# Fitting a helical minibinder to a peroxiredoxin-like protein

How can a binder cover oily and aromatic side chains without stranding the polar groups among them? This site, on a peroxiredoxin-like family protein from Bacillales, mixes tyrosines, leucines and prolines with serines and charged residues.

Target sequence: MNDFQLPDATGKMISIMDKLKDGPVILTFYRGGWCPYCNLELNAYQREFKEIQETGATLMAISPETPDASLSTKEKNELEFIVLSDEKNNVAKQFNLVFSMPDYLIEVYQQSGLDVAGHNGNEDWELPKPATFVIDTSGKIVFAEVNSDYTKRTEPSKVIEIASKY

Starting 89-residue binder: NKDDKIMKILRKLIDRIEEIIENEDDFEDGDEDIEELGLLMDAVLAMLQYAEANGIKLSEEIKKLLRKAIRKVSKYDPTFEEFVEELLR

The predicted pose of the binder on its target:
Amino acid sequence: MNDFQLPDATGKMISIMDKLKDGPVILTFYRGGWCPYCNLELNAYQREFKEIQETGATLMAISPETPDASLSTKEKNELEFIVLSDEKNNVAKQFNLVFSMPDYLIEVYQQSGLDVAGHNGNEDWELPKPATFVIDTSGKIVFAEVNSDYTKRTEPSKVIEIASKY
Amino acid sequence: NKDDKIMKILRKLIDRIEEIIENEDDFEDGDEDIEELGLLMDAVLAMLQYAEANGIKLSEEIKKLLRKAIRKVSKYDPTFEEFVEELLR
């Protein structure tokens, strides 16, 4: 896979290749702290965070939210793992995950006052599909699960089992 | 009115969910309707959480419609049912 660098929730640039020197990387794509299913998944990963660390893996959660919105998501869910800001979905596009929200749903969010565009810092209304990858220290993707069914997410126990092999 | 806007939005989302489910016996992976259903269910949950956070009370009509819809959706996503029932307490 190609290298990338993204800011974390504090604005510090994180390189995936640098983290891969320390062990495998678990990379999970989510939409934002406004997304209930995403918050459920992030909390599930947090409950298993100690076991993830015991595998030697680095857990990174990626969304199109700005660094400030990513910090709010991290604080709201009390997350201890790395939370990255992928503004404009530049990395998610490299993983072929990006889709455009249907127009009628854009209107729903705009009319509600729930400011999705503010969370992302733009009006693109592009979102990543839910996805989780495990990447070994050589940069090879050894596990990939991309869910067209928006409500289905990868179980942390499955990812832990995979990561423990690398 | 913020309360009225959320009720209208929820009704619109519920109606579309019902329409998708009524027209499909089974969904296949990669089916555009299953992908749209997931987006709709997430939008419903987001609106319910938004309403709760802002002190917006759901009408009894909307609660009844939601409960009817979640019974139809539960075979596809039992987590959705749990979320909705939690928010409707």
């Amino acid at each position: 896979m190609n290298d990338f660098q993204l800011p974390d929730a504090t604005g510090k640039m994180i390189s995936i290749m640098d983290k891969l020197k320390d062990g495998p990387v678990i990379l999970t794509f989510y939409r934002g702290g406004w997304c209930p299913y995403c918050n459920l998944e992030l909390n599930a990963y947090q409950r298993e965070f100690k076991e993830i660390q015991e595998t030697g893996a680095t857990l990174m959660a990626i969304s199109p939210e700005t660094p400030d919105a990513s910090l709010s998501t991290k604080e709201k869910n009390e997350l201890e793992f790395i939370v990255l800001s992928d503004e404009k979905n530049n990395v998610a596009k490299q993983f072929n995950l990006v889709f455009s929200m249907p127009d009628y749903l854009i209107e729903v969010y705009q009319q509600s006052g729930l400011d999705v565009a503010g969370h992302n810092g733009n009006e693109d209304w592009e979102l990543p599909k839910p996805a989780t990858f495990v990447i070994d220290t050589s940069g090879k993707i050894v596990f990939a699960e991309v869910n067209s069914d928006y409500t289905k997410r990868t179980e942390p126990s499955k990812v832990i089992e995979i990561a423990s092999k690398y | 009115n913020k309360d009225d806007k959320i009720m209208k939005i929820l009704r619109k989302l519920i109606d579309r969910i019902e329409e998708i489910i009524e027209n499909e016996d089974d969904f296949e992976d990669g089916d555009e309707d299953i992908e749209e259903l997931g987006l709709l269910m997430d939008a419903v949950l987001a609106m319910l959480q938004y309403a709760e956070a802002n002190g917006i009370k759901l009408s009894e009509e909307i609660k009844k419609l939601l409960r009817k819809a979640i019974r139809k959706v539960s075979k596809y996503d039992p987590t959705f049912e749990e979320f909705v029932e939690e928010l409707l307490r």

All structures and binding outcomes here are computer predictions, not measurements. Each candidate makes substitutions in the working design, the best binder so far, and replaces it only by ranking higher.

## The central helix and its neighbors

What do Ala46Gly and Thr79Ile do together? Ala46, in the binder's central second helix, rests on target Pro36, while Thr79, in the fourth, grazes target Leu40. The predicted ranking barely moves. Ile79 packs against the target's Tyr37 and Leu40, but Gly46 gives up Pro36, so gains and losses may cancel.

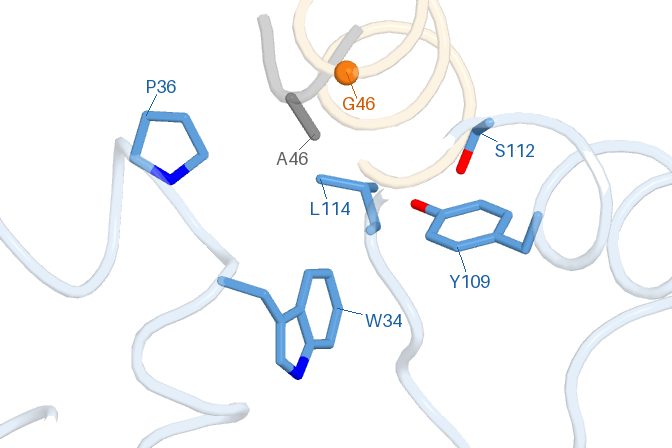
Ala46Gly near target Trp34, Pro36 and Ser112, with the old side chain gray, the new one orange and target residues blue. Only one of the repeated predictions is pictured each time, with dashes for its possible hydrogen bonds; a bond that most other predictions lack is treated as absent in the text.

How does Ile34Phe fare with Glu35Gly? Early in the second helix, Ile34 touches target Asp149 and Glu35 hydrogen-bonds to target Ser148. Predicted binding is weaker. The binder shifts: Phe34 meets the target's Phe99 and Pro102, Gly35 bonds to Ser148 backbone to backbone, and the first helix loses contact with target Ser112. The repositioning may cost more than the new packing repays.

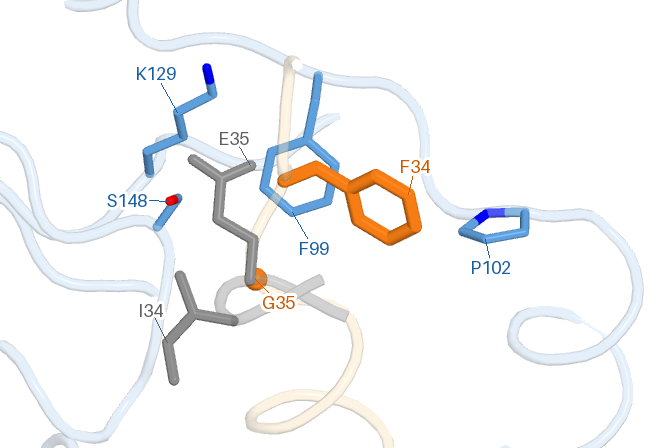
Ile34Phe and Glu35Gly near target Phe99, Pro102 and Ser148, with the old binder laid onto the new pose.

What happens with Met41Phe, where the methionine lies against target Thr151? The substitution is predicted to be harmless, without gain. The ring keeps that contact and adds target Tyr37, but binder Ala43 loses target Tyr109, possibly an even trade.

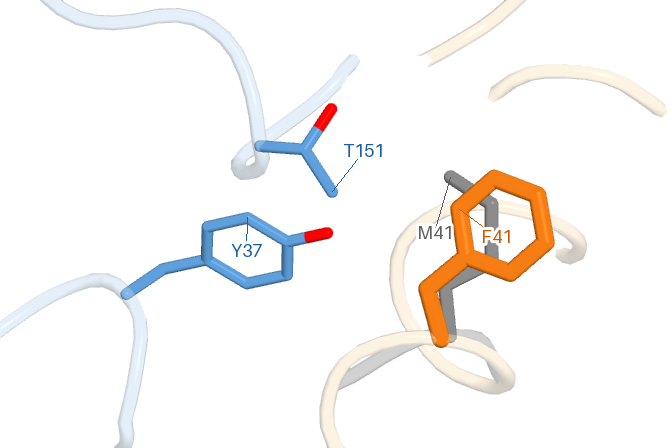
Met41Phe beside target Tyr37 and Thr151.

And Glu36Gln with Ala43Gly? Glu36 packs against and hydrogen-bonds to target Tyr104, and Ala43 touches target Tyr109. This candidate ranks lower. Gln36 keeps only the hydrogen bond, and Gly43 hardly reaches Tyr109. Thinner packing or glycine's tendency to loosen helices could be responsible.

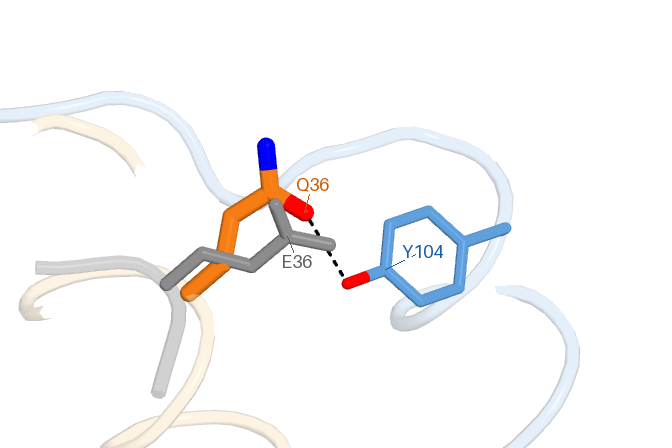
Glu36Gln beside target Tyr104.

How do Met41Leu and Ala43Val compare with the original residues, which touch the target's Thr151 and Tyr109 respectively? They come out behind in the prediction. Leu41 moves to target Tyr150, while Val43 stays on Tyr109. Both candidates altering Ala43 lose ground, suggesting that alanine fits well, though neither changes it alone.

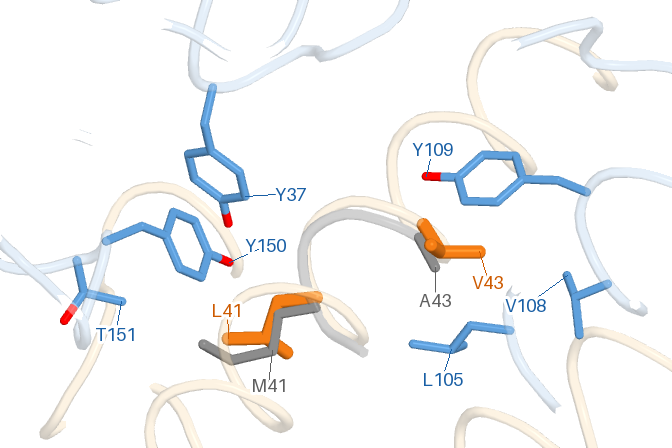
Ala43Val and Met41Leu near target Tyr109, Tyr150 and Thr151.

## Facing the target's Tyr37 and Ser112

What does one extra methylene do in Asp42Glu? The binder's aspartate packs against the target's Tyr37 and Tyr150, hydrogen-bonding to the latter. Predicted binding is stronger, and this becomes the working design. Glu42 forms a salt bridge with target Arg31 and packs against Trp34, Cys35 and Tyr37. Its longer reach probably lets it pair its charge while filling this recess. Elsewhere, binder Tyr50 loses its hydrogen bond to the backbone of target Ser112.

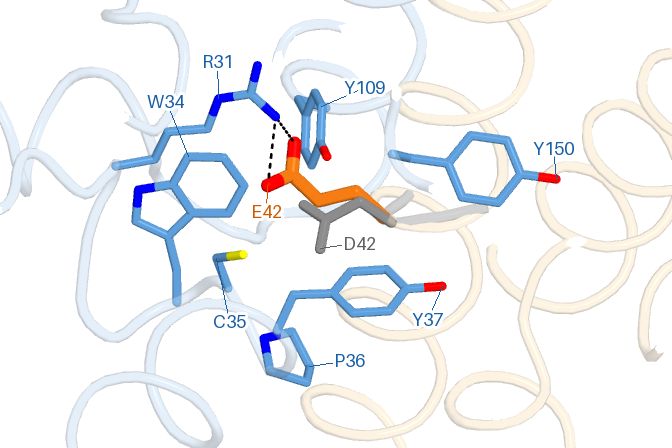
Asp42Glu among target Arg31, Trp34, Cys35, Tyr37 and Tyr150.

What follows from Met47Ile and Tyr50Phe, further along that helix? Met47 touches the target's Tyr109, Ser112 and Leu114, and Tyr50 covers its Gly113 and Leu114. The pair is computed to be favorable, and both join Glu42 in the working design. Ile47 retains only Ser112, while Phe50 packs as the tyrosine did, so added contacts do not explain the gain. Shedding a hydroxyl that has lost its target partner may help, but neither substitution is tested alone.

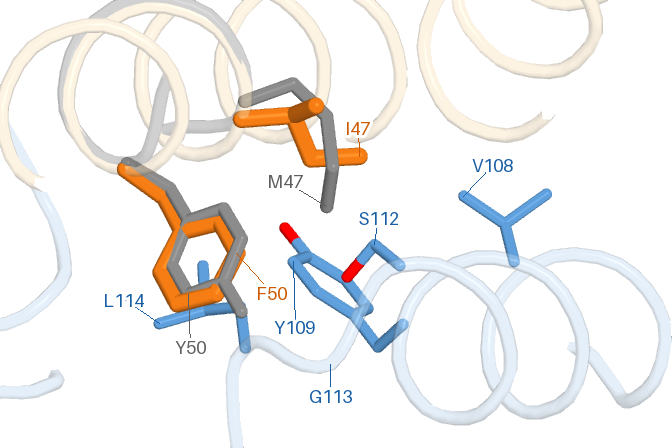
Tyr50Phe and Met47Ile near target Tyr109, Ser112, Gly113 and Leu114.

## The flanking helices and the rim

What is the effect of Ile9Val with Phe80Ala? Ile9, in the first helix, meets the target's Gln111 and Ser112, and Phe80, in the fourth, brushes its Tyr37. The candidate ranks about level. Val9 keeps both partners and adds target Val108, while Ala80 makes no lasting contact. Neither larger side chain seems essential.

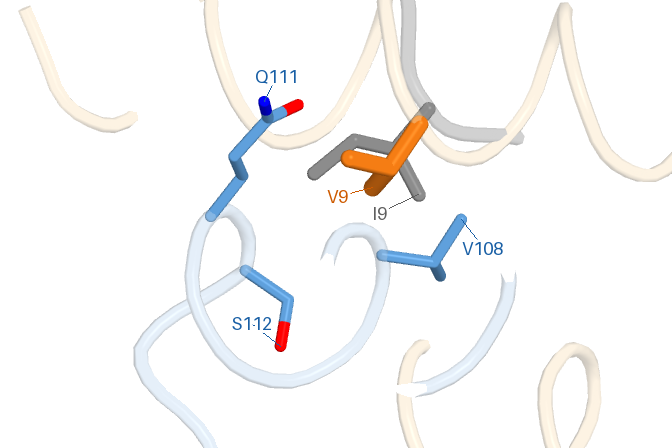
Ile9Val beside target Val108, Gln111 and Ser112.

What about Phe83Leu and Leu87Phe in the fourth helix? Phe83 lies on target Pro36, whereas Leu87 has no stable partner on the target. Predicted binding is much the same. Leu83 touches the target's Pro36 and Tyr37, apparently standing in for the ring, and Phe87 remains out of contact.

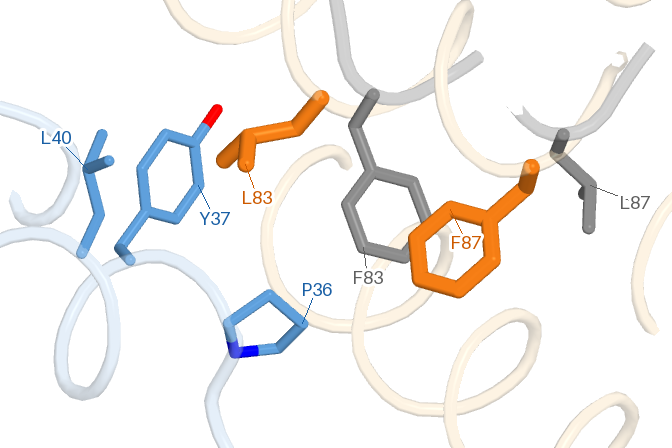
Phe83Leu and Leu87Phe, with target Pro36, Tyr37 and Leu40.

How does Gln49Ser fare, where the second helix's glutamine leans on target Pro36? It is predicted to be harmless. Serine scarcely reaches the proline, which suggests that this contact contributes little.

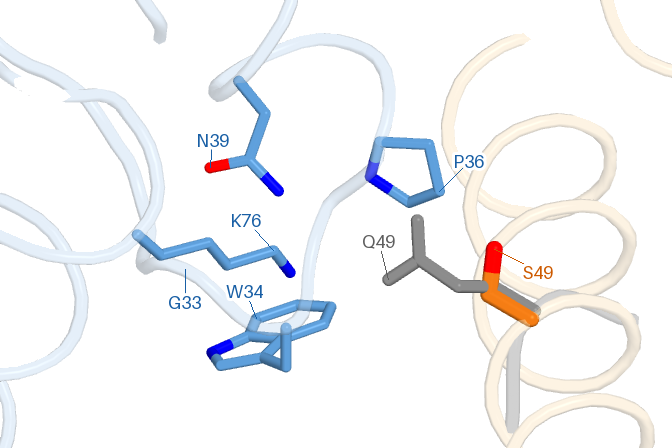
Gln49Ser near target Gly33, Trp34 and Pro36.

What does Gly38Ser do at a second-helix position that only skims target Tyr150? The ranking is essentially unchanged. Ser38 packs against the target's Asp149 and Tyr150 and hydrogen-bonds to the Tyr150 backbone. That bond may merely replace one with water.

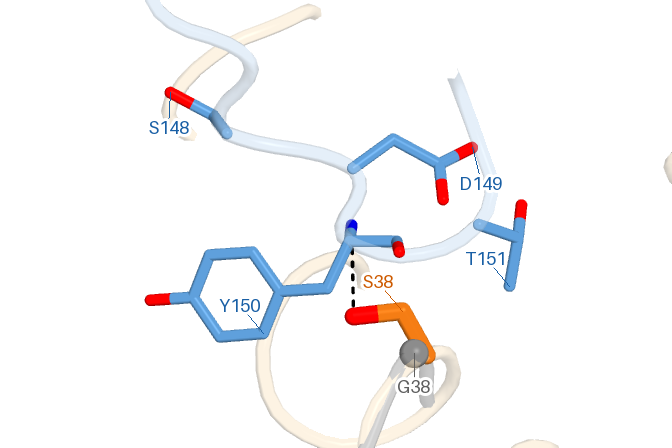
Gly38Ser beside target Asp149 and Tyr150.

What comes of Lys8Gln and Lys12Arg, replacing first-helix lysines that have no regular target contact? Together they are computed to be neutral. Gln8 stays clear, while Arg12 forms a salt bridge with target Glu107. Water and salt weaken exposed charge pairs, which could explain the flat result.

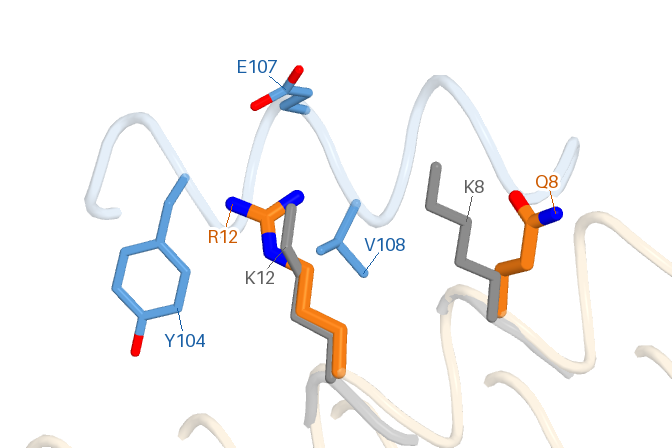
Lys12Arg and Lys8Gln near target Tyr104, Glu107 and Val108.

How do the polar substitutions Ile9His and Ile34Ser perform? Ile9 contacts the target's Gln111 and Ser112, and Ile34 its Asp149. The prediction is roughly a tie. His9 packs against the target's Val108 and Gln111, hydrogen-bonding to the latter, while Ser34 nearly loses Asp149. Neither position appears to require isoleucine.

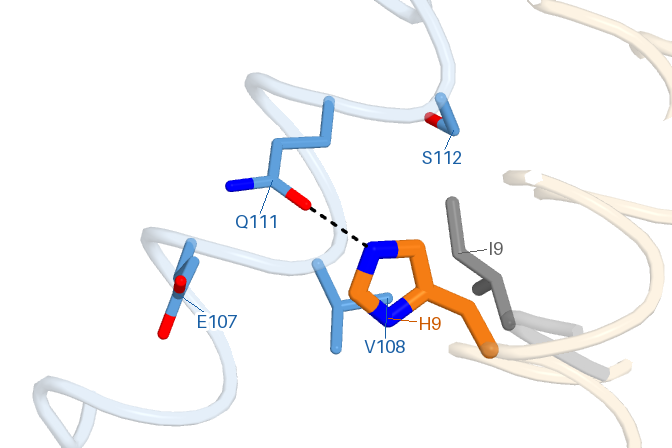
Ile9His beside target Val108, Gln111 and Ser112.

What does Leu87Phe do alone, given that the leucine makes no consistent target contact? Predicted binding holds steady. Despite small contact changes elsewhere, the phenylalanine also stays off the target, probably too distant to matter.

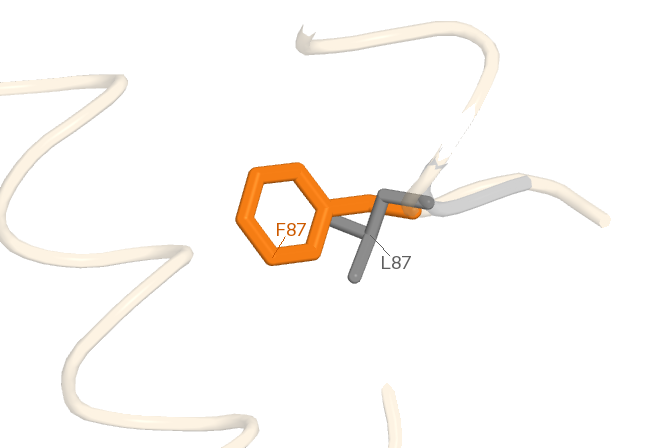
Leu87Phe, with no target residue close enough to draw.

## Around the target's Tyr150 and Gln111

What if Gly38Ser accompanies Leu45Thr? Gly38 grazes target Tyr150, and Leu45 covers the target's Pro36 and Tyr37. This candidate ranks alongside the working design. Ser38 again bonds to the Tyr150 backbone, and Thr45 keeps both of leucine's partners, so a smaller branched side chain seems sufficient.

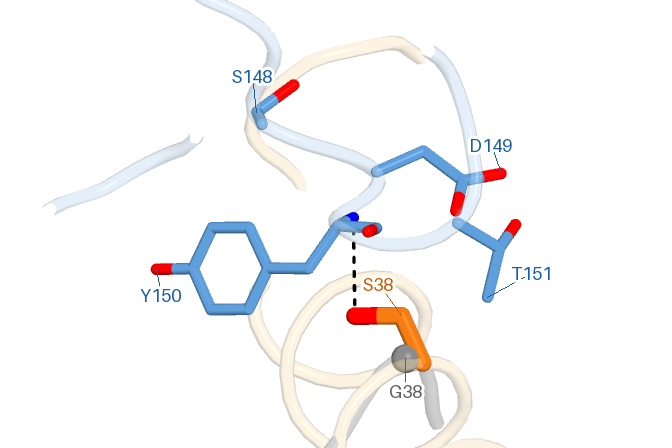
Gly38Ser near target Ser148, Asp149, Tyr150 and Thr151.

And Lys5Arg with Leu87Phe? Lys5, in the first helix, touches target Gln111, while Leu87 lies away from the interface. The pair is predicted to make no real difference. Arg5 preserves both the charge and the contact, and Phe87 again finds no partner, so there is probably little to gain.

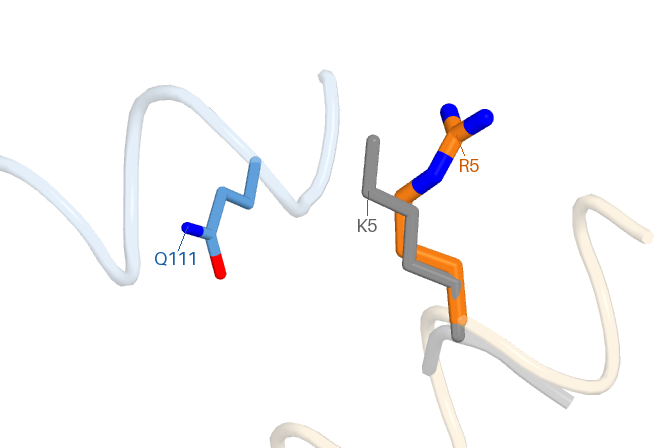
Lys5Arg beside target Gln111.

How does Met41Ala fare with Asp77Arg? Met41 now packs against the target's Tyr37 and Tyr150. Asp77, in a binder loop, hydrogen-bonds to that Tyr37 and touches Tyr150 and Thr151. The combination is predicted to be harmful and is dropped. Ala41 barely reaches Tyr37, and Arg77 leaves both tyrosines, keeping Thr151 and forming a salt bridge with target Asp149. Uncovering the rings likely outweighs the new charge pair, though the two substitutions' effects cannot be separated.

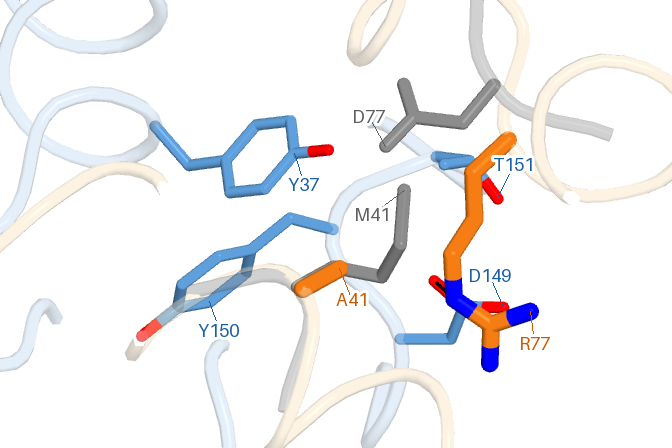
Asp77Arg and Met41Ala near target Tyr37, Asp149, Tyr150 and Thr151.

## What this target wants

The best design carries Asp42Glu, Met47Ile and Tyr50Phe. It ranks far above the start, and its interface is predicted with confidence.

Final sequence: NKDDKIMKILRKLIDRIEEIIENEDDFEDGDEDIEELGLLMEAVLAILQFAEANGIKLSEEIKKLLRKAIRKVSKYDPTFEEFVEELLR

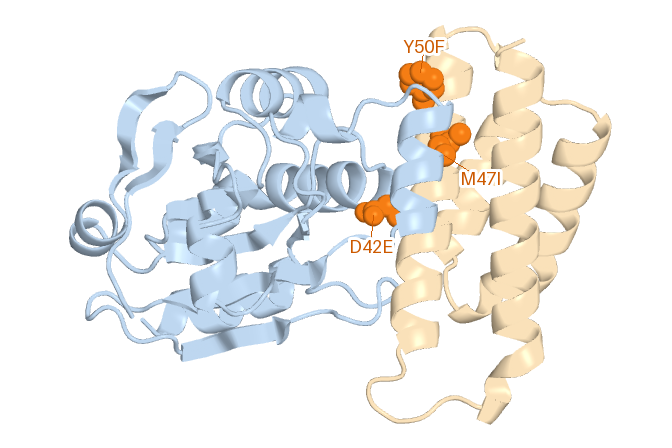
The final complex, with the target pale blue, the binder pale orange and side chains that differ from the start as orange spheres.

The predictions favor an interface carried by the binder's second helix. The clearest preference is glutamate at 42, long enough to pair with target Arg31 while packing against Trp34 and Cys35. Nonpolar Ile47 and Phe50 are favored as a pair over the target's Ser112 to Leu114. Binder Leu39 and Leu40 cover the target's Phe99, Pro102, Tyr104 and Leu105, and Glu36 hydrogen-bonds to Tyr104, though neither leucine is varied.

Evidence from paired substitutions suggests keeping alanine at 43, a sizable nonpolar side chain such as methionine at 41, and Asp77's hydrogen bond to target Tyr37. It argues against glycine or valine at 43, combining Phe34 with Gly35, and stripping the packing from the target's Tyr37 and Tyr150. Binder positions 5, 9, 45, 49, 83 and 87 tolerate the alternatives tried, and extra polar contacts at the rim bring no predicted gain.